# An Antibody Fv Against the Helices of FliT

An arginine, with its long stem and charged, hydrogen-bonding tip, stands where the heavy and light chains of an antibody Fv meet their target, the flagellar protein FliT from *Halomonas*. Around it lies a helical surface with further arginines, a hydrophobic patch and several glutamates.

Target sequence: MSSSDPRELSAADKQTLVLKRYEALRVLADEMLELARAETWNELIQQQARYVVEVERLSRMEQDLTFDAMGRERKATLLEAILESEREMRERLVARRDELGELIGSSQRKRDLSRAYRTGSGHNVVDAEHAFAVDPSRKSPGTP

Starting Fv: VH: QVQLQESGPGLVKPSETLSLTCTVSGFDLAFTQDHWVRQAPGKGLEWLGVIDDFGGAGYNTPFTSRLTISVDTSKNQFSLKLSSVTAADTAVYYCARSDVTYNTHWGQGTLVTVSS VL: EIVLTQSPDFQSVTPKEKVTITCRASQSIIGILHWYQQKPDQSPKLLIKHASKLISGIPSRFSGSGSGTDFTLTINSLEAEDAATYYCQQITLRSSTFGQGTKLEIK

The two are predicted to dock like this:
């Protein structure tokens, strides 16, 4: 079947298709936020990978498009919604990363204490524990 | 309300090409993934392939040499062509569409019999 | 090339009992895992997406859990209408695989 050659869309038709894709991206961003709120991290990671791919495809599709006034306004509204969902999602991802960092650090302190005790290395168990306790000065970047 | 409907011949002769079309209504969200799945009598579900609304396709490995899936977004349709069919291709054929959040809608299925 | 192996293949079950169906992947899942119900002569019906998210309209007695290679569908109080074949599905942007199915019958 002829899949449309020549398929040159008008600027208005192309704008309509691009705006539909921004709407789908907003729906995807909202779902990603729901996954973050539910702490379903593996599924969130998969949808983030999809999000990156679809943003890239959309960027290529729109690169030569000039929106009319109504299209610009609609795009701005959709982008604002997307960015708001993305902001909250990023905050939750940073909090999760910090939580994992604390869990990893605690596990390292337990291993370090076990090693020091077992080997008789000369390090005081209290000193090893205190070394990990002062690491909270390291801060993750805030959300944008 | 999203509805999918398979259409095409119910009987195909061996060595010919099986051709089906899925028509979708009540759906207007982009970034779709459109699937074909079949089920031989008494057997489980077998995924055949997928096409997205940019025309990017993926096929189940056994079918790569004889399966083509296509999409016509202007008609909200996608199609399957399976060449060189045998009796082993007799099955109920389903179309399905996933939206960007993986909410998935299925057609009712159509039986295709490969027989002389 | 991911193979999904469901267990059991078949189970005869008394109403009101808890039923557990497992889906084991041959490699860690790189896609998204779904659960489907299929009754005779009907299309598959999506029950759970993303391993654990119940689809709107599906009874709350259904639940899903798991990650990596091991996934579980649970029916907490089986009803007669739940007699069906159940499938797990892994799906990515370009590929998908179904498990072989688990048939539940009512005693």
């Amino acid at each position: 079947m002829s899949s449309s050659d020549p398929r040159e869309l008008s600027a208005a038709d192309k704008q309509t298709l691009v705006l539909k894709r921004y709407e789908a991206l907003r729906v995807l961003a909202d779902e990603m936020l729901e996954l973050a709120r539910a702490e379903t991290w593996n599924e969130l990671i998969q949808q983030q990978a999809r999000y990156v791919v679809e943003v890239e495809r959309l960027s290529r599709m729109e690169q030569d498009l000039t929106f009319d006034a109504m299209g610009r306004e609609r795009k701005a509204t959709l982008l604002e919604a997307i960015l708001e969902s993305e902001r909250e999602m990023r905050e939750r991802l940073v909090a999760r990363r910090d939580e994992l960092g604390e869990l990893i650090g605690s596990s390292q302190r337990k291993r370090d204490l076990s090693r020091a005790y077992r080997t008789g290395s000369g390090h005081n168990v209290v000193d090893a524990e205190h070394a990990f306790a002062v690491d909270p000065s390291r801060k993750s970047p805030g959300t944008p | 309300q999203v509805q999918l409907q398979e259409s095409g011949p119910g009987l195909v002769k061996p060595s010919e090409t099986l051709s089906l079309t899925c028509t979708v209504s009540g759906f207007d969200l982009a970034f779709t993934q459109d699937h074909w799945v079949r089920q031989a009598p008494g057997k489980g579900l077998e995924w055949l392939g997928v096409i997205d609304d940019f025309g990017g396709a993926g096929y189940n490995t056994p079918f790569t040499s004889r399966l083509t899936i296509s999409v016509d977004t202007s008609k909200n349709q996608f199609s399957l062509k399976l060449s060189s069919v045998t009796a082993a291709d007799t099955a109920v054929y389903y179309c399905a569409r996933s939206d960007v959040t993986y909410n998935t809608h299925w057609g009712q299925g159509t039986l295709v019999t490969v027989s002389s | 090339e991911i193979v999904l192996t469901q267990s059991p293949d078949f189970q005869s079950v008394t109403p009101k009992e808890k039923v557990t169906i497992t889906c084991r992947a041959s490699q860690s899942i790189i896609g998204i895992l779904h659960w489907y119900q299929q009754k005779p002569d009907q299309s598959p019906k999506l029950l759970i997406k993303h391993a654990s998210k119940l689809i709107s309209g599906i009874p709350s007695r259904f639940s899903g859990s798991g990650s990596g290679t091991d996934f579980t569908l649970t029916i907490n109080s089986l009803e007669a209408e739940d007699a069906a074949t159940y499938y797990c599905q892994q799906i990515t942007l370009r590929s998908s695989t179904f498990g072989q199915g688990t048939k539940l019958e009512i005693k």

Every structure and outcome here is a computed prediction, with no experiment to confirm it. Residues are numbered sequentially along each chain, not by an antibody scheme. Each variant is made from, and compared with, the incumbent, meaning the best design so far.

## The first heavy-chain loop and the light-chain loops

The first variant combines L to F at heavy-chain position 29 with G to L at light-chain position 31. The original leucine rests on target A24 and V27, while the glycine grazes target Q46. The predicted binding verdict is much worse. No reliable pose emerges, so crowding by the larger side chains is only a guess, and neither mutation can be blamed alone.

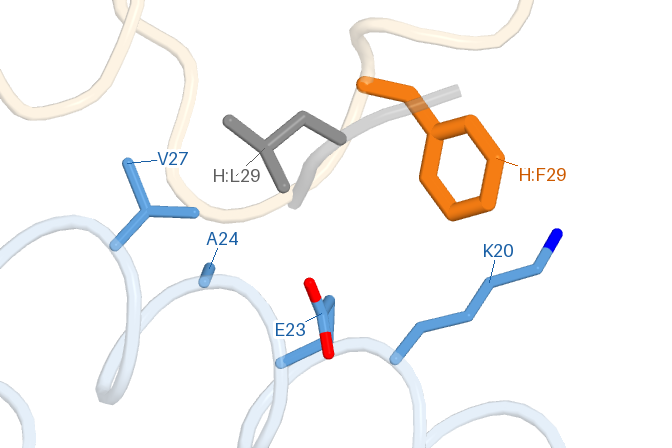
L to F at heavy-chain position 29, overlaid on the incumbent's pose, with the old side chain gray, the new one orange and target K20, E23, A24 and V27 blue. The close-ups each come from a single predicted structure, whose polar contacts are dashed; the description keeps to bonds found in a majority of the models.

Next comes L to Y at light-chain position 93, where leucine lies against target R50, the central arginine. Predicted affinity is about level, and the incumbent stays. Tyrosine hydrogen-bonds to target R57, but heavy-chain Q33 loses its bond to R50, so gain and loss may cancel.

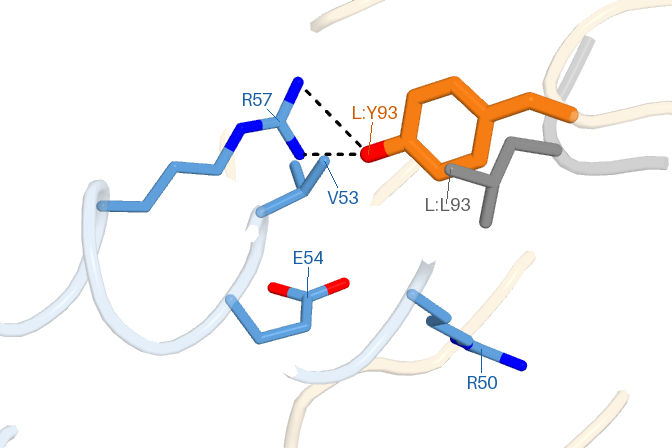
L to Y at light-chain position 93, with target R50, V53, E54 and R57.

F to Y at heavy-chain position 31 accompanies I to H at light-chain position 32. The phenylalanine nestles among target R21, A24, L25 and E54, its backbone bonded to R50, and the isoleucine meets target Q46. Introduced into this binder, the pair is a large predicted setback. The complex cannot be modelled confidently, though both mutations add polar groups that could be costly to bury.

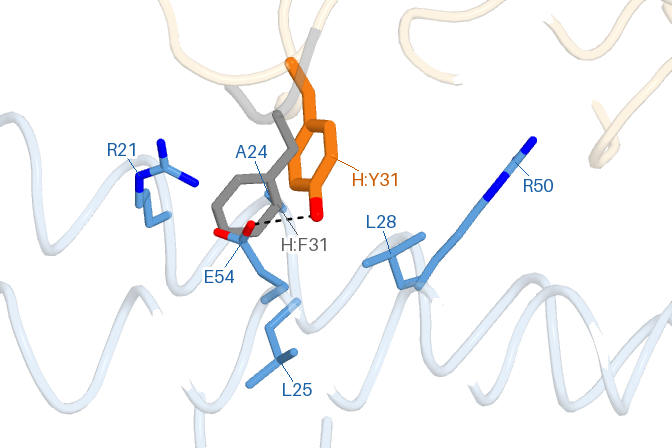
F to Y at heavy-chain position 31, with target R21, A24, L25, L28, R50 and E54.

## The third heavy-chain loop

Y to N at heavy-chain position 102 replaces a ring that leans on target Q47. The verdict on computed binding is much improved, and this variant becomes the incumbent. Asparagine hydrogen-bonds to target Q47 and R50. Its compact amide probably suits this polar spot better than the ring does, even though heavy-chain Q33 and light-chain H50 lose hydrogen bonds and heavy-chain V100 loses its packing against R50.

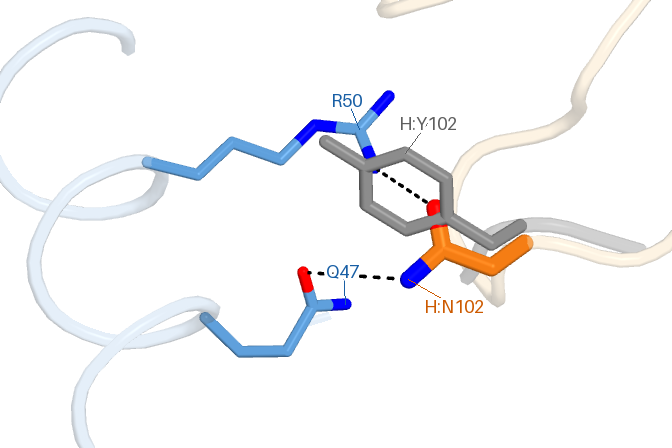
Y to N at heavy-chain position 102, with target Q47 and R50.

In the same loop, D to G at heavy-chain position 99 joins V to P at position 100. The aspartate only brushes target R50; the valine covers target V27 and L28 and bonds through its backbone to Q47 and R50. Predicted affinity rises, and both mutations are carried forward.

Glycine now supplies the backbone bond to R50, while proline retains the other contacts. Heavy-chain F31 also reaches target L28, and light-chain H50 regains its bond to target E31. A flexible residue beside a rigid one may settle the loop, but their contributions cannot be separated.

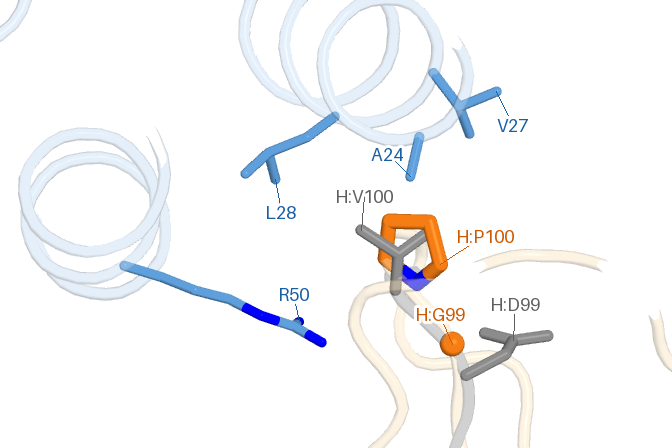
D to G at heavy-chain position 99 and V to P at position 100, with target A24, V27, L28 and R50.

## Around the target's arginines

F to D at heavy-chain position 54 is paired with H to F at light-chain position 50. The heavy-chain ring spans target R21, R57 and M61; the histidine contacts target E31, L35 and E43, hydrogen-bonding to E31. In this binder, the pair is expected to weaken binding greatly. Aspartate forms a salt bridge with R57 but gives up R21 and M61, and the new phenylalanine keeps the packing without the hydrogen bond. Heavy-chain N102 also loses its bond to target R50. Any of these losses could contribute.

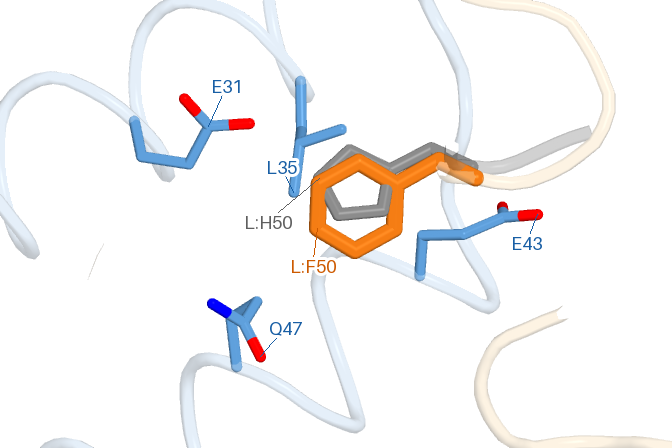
H to F at light-chain position 50, with target E31, L35, E43 and Q47.

Another variant carries F to L at heavy-chain position 31 and F to A at heavy-chain position 54. The first ring sits among target R21, A24, L25, L28 and E54, the second against R21, R57 and M61. The predicted verdict is steady binding, so the incumbent remains. Leucine still meets A24, L25 and E54, alanine touches R57, and heavy-chain P100 gains target A24. Neither ring appears indispensable, at least in this combination.

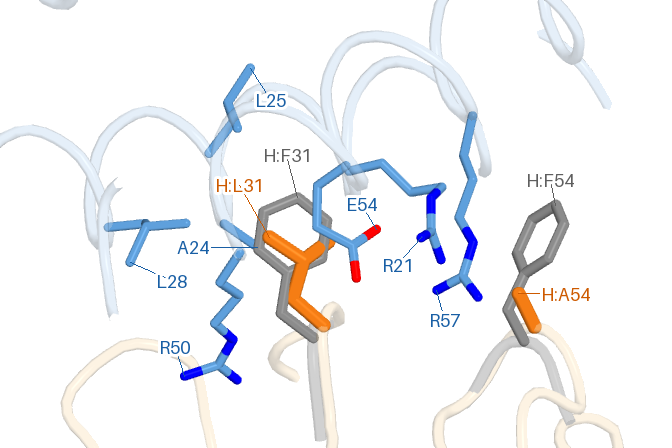
F to L at heavy-chain position 31 and F to A at position 54, with target R21, A24, L25, L28, R50, E54 and R57.

I to V at light-chain position 30 shortens a side chain that skims target N42, I45 and Q46. Modelled affinity is essentially flat, and the mutation is not kept. Valine just reaches Q46, suggesting that little rests on the missing carbon.

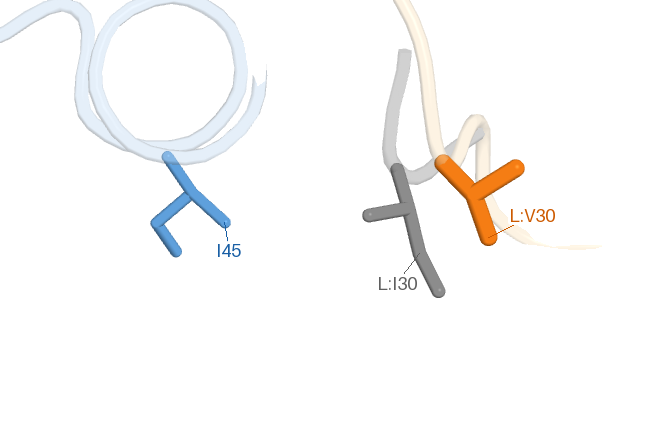
I to V at light-chain position 30, with target I45.

N to G at heavy-chain position 102 replaces the asparagine that hydrogen-bonds to target R50. Introduced alone, it is a large setback for predicted binding. Glycine holds no stable contact with the target, and light-chain L93 slips off target Q46. Since both tyrosine and glycine rank far below asparagine, the likely need is a well-placed polar group, beyond mere relief from bulk.

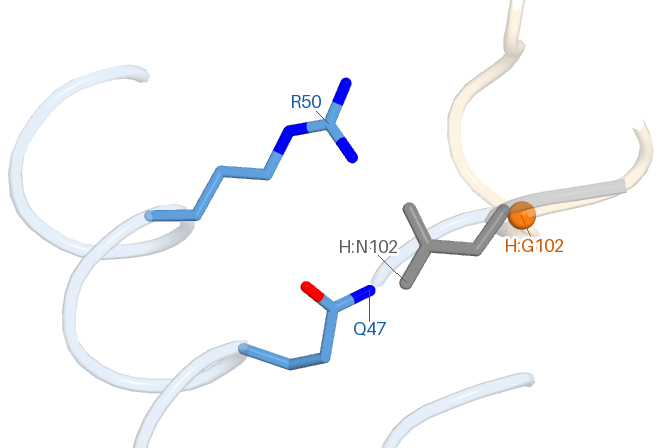
N to G at heavy-chain position 102, with target Q47 and R50.

Q to I at heavy-chain position 33 comes with F to E at heavy-chain position 54. The glutamine is by now only loosely in touch with target R50, while the ring lies across target R21, R57 and M61. The computed verdict is much weaker binding.

Glutamate forms salt bridges with R21 and R57 but approaches the like charge of target E54. Heavy-chain F31 and P100 lose target L28, and heavy-chain G99 loses its bond to R50. Both variants with an acid at position 54 fare badly, hinting that negative charge is unwelcome there, although each carries another mutation.

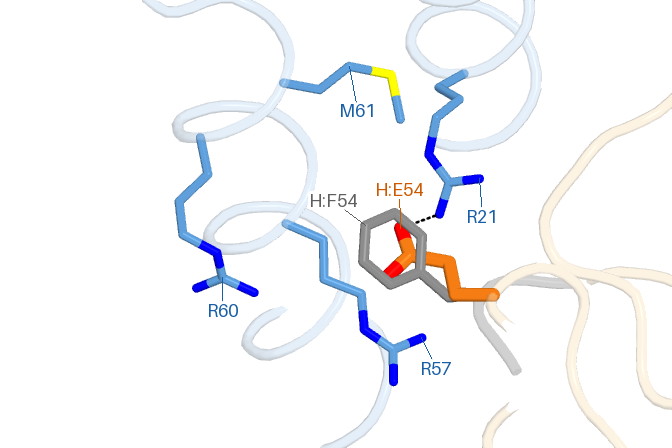
F to E at heavy-chain position 54, with target R21, R57, R60 and M61.

## The flanks of the site

G to D at heavy-chain position 56 is combined with A to H at light-chain position 51. The glycine has no lasting target contact, and the alanine scarcely reaches target E43. Together they are a predicted improvement for binding, and the variant becomes the incumbent. Aspartate forms a salt bridge with target R57, while histidine settles against target T40 and E43 and hydrogen-bonds to the latter. Either or both may help by adding complementary chemistry where there was little contact to lose.

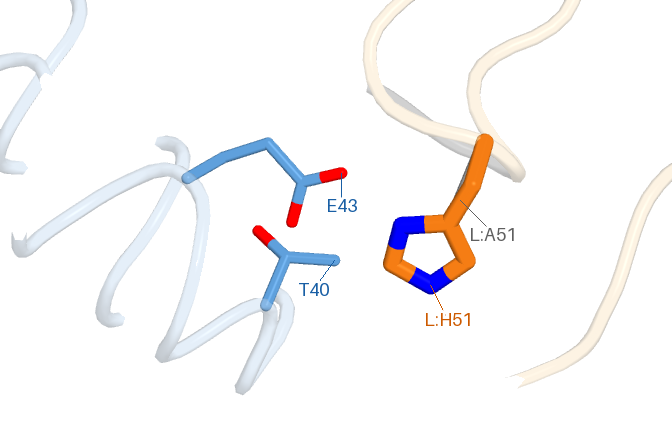
A to H at light-chain position 51, with target T40 and E43.

A to Y at heavy-chain position 30 and D to Y at heavy-chain position 56 replace, respectively, a small contact with target R21 and the salt bridge to target R57. Predicted affinity falls. The first tyrosine spreads over target L17, K20 and R21, and the second lies against R57. The added packing may fail to repay the lost charge pair, though neither mutation is tested alone.

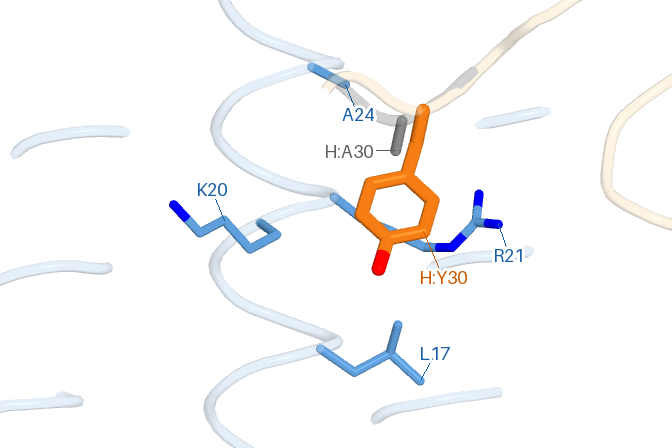
A to Y at heavy-chain position 30, with target L17, K20, R21 and A24.

L to V at heavy-chain position 29 accompanies I to V at light-chain position 91. In this incumbent the leucine merely grazes target K20, E23, A24 and V27, as the isoleucine does target Q46. The pair is a roughly neutral change for modelled binding and is left behind. The heavy-chain valine stays near K20 and A24. Backbone bonds appear from the light-chain valine to Q46 and from heavy-chain P100 to target R50; the contacts do not explain why these bring no clear gain.

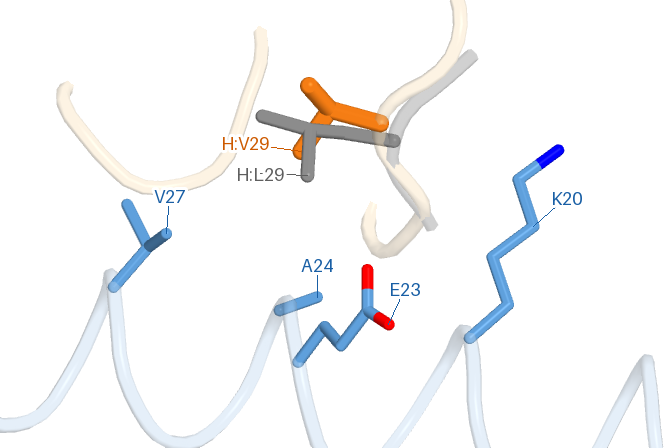
L to V at heavy-chain position 29, with target K20, E23, A24 and V27.

D to Y at heavy-chain position 53 is paired with L to D at light-chain position 93. The original aspartate forms a salt bridge with target R21, close to target E54, and the leucine rests on target R50. The predicted binding verdict is far worse. No dependable pose is available, so loss of the salt bridge or of the leucine's packing remains a conjecture.

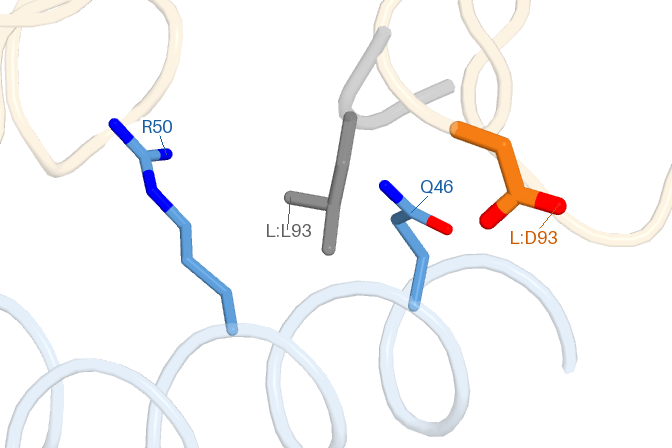
L to D at light-chain position 93, overlaid on the incumbent's pose, with target Q46 and R50.

## The whole interface

The best design carries heavy-chain D56, G99, P100 and N102 together with light-chain H51. Its interface is confidently modelled, and its predicted binding ranks far above that of the starting Fv.

Final Fv: VH: QVQLQESGPGLVKPSETLSLTCTVSGFDLAFTQDHWVRQAPGKGLEWLGVIDDFGDAGYNTPFTSRLTISVDTSKNQFSLKLSSVTAADTAVYYCARSGPTNNTHWGQGTLVTVSS VL: EIVLTQSPDFQSVTPKEKVTITCRASQSIIGILHWYQQKPDQSPKLLIKHHSKLISGIPSRFSGSGSGTDFTLTINSLEAEDAATYYCQQITLRSSTFGQGTKLEIK

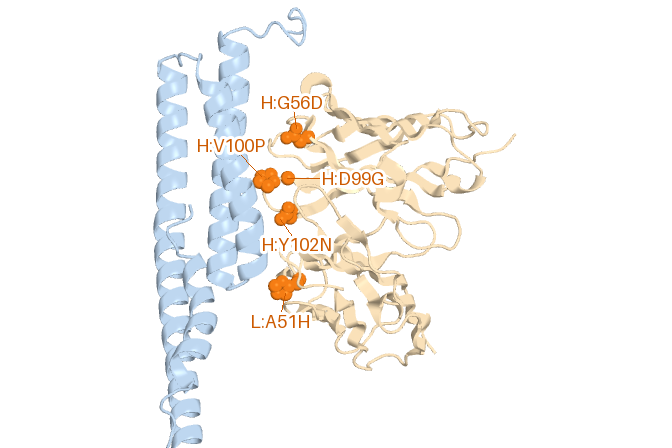
The final complex, with the target pale blue, the binder pale orange and side chains that differ from the start as orange spheres.

The predictions favor hydrogen bonds to target R50, above all from a compact amide at heavy-chain position 102, with the backbone of heavy-chain G99 alongside. They favor nonpolar cover for target A24, L25, V27 and L28, supplied by heavy-chain F31 and P100. On the basic flank, heavy-chain aspartates at positions 52, 53 and 56 pair with target R21 and R57. On the acidic flank, light-chain K49, H50 and H51 offer positive charge or hydrogen bonds to target E31 and E43.

Modest trimming at the rim makes little predicted difference. The clearest choices to avoid are tyrosine and glycine at heavy-chain position 102. Paired mutations argue more tentatively against an acid at heavy-chain position 54, tyrosine at heavy-chain position 31, added bulk at heavy-chain position 29 or light-chain position 31, and trading salt bridges or hydrogen bonds for aromatic rings.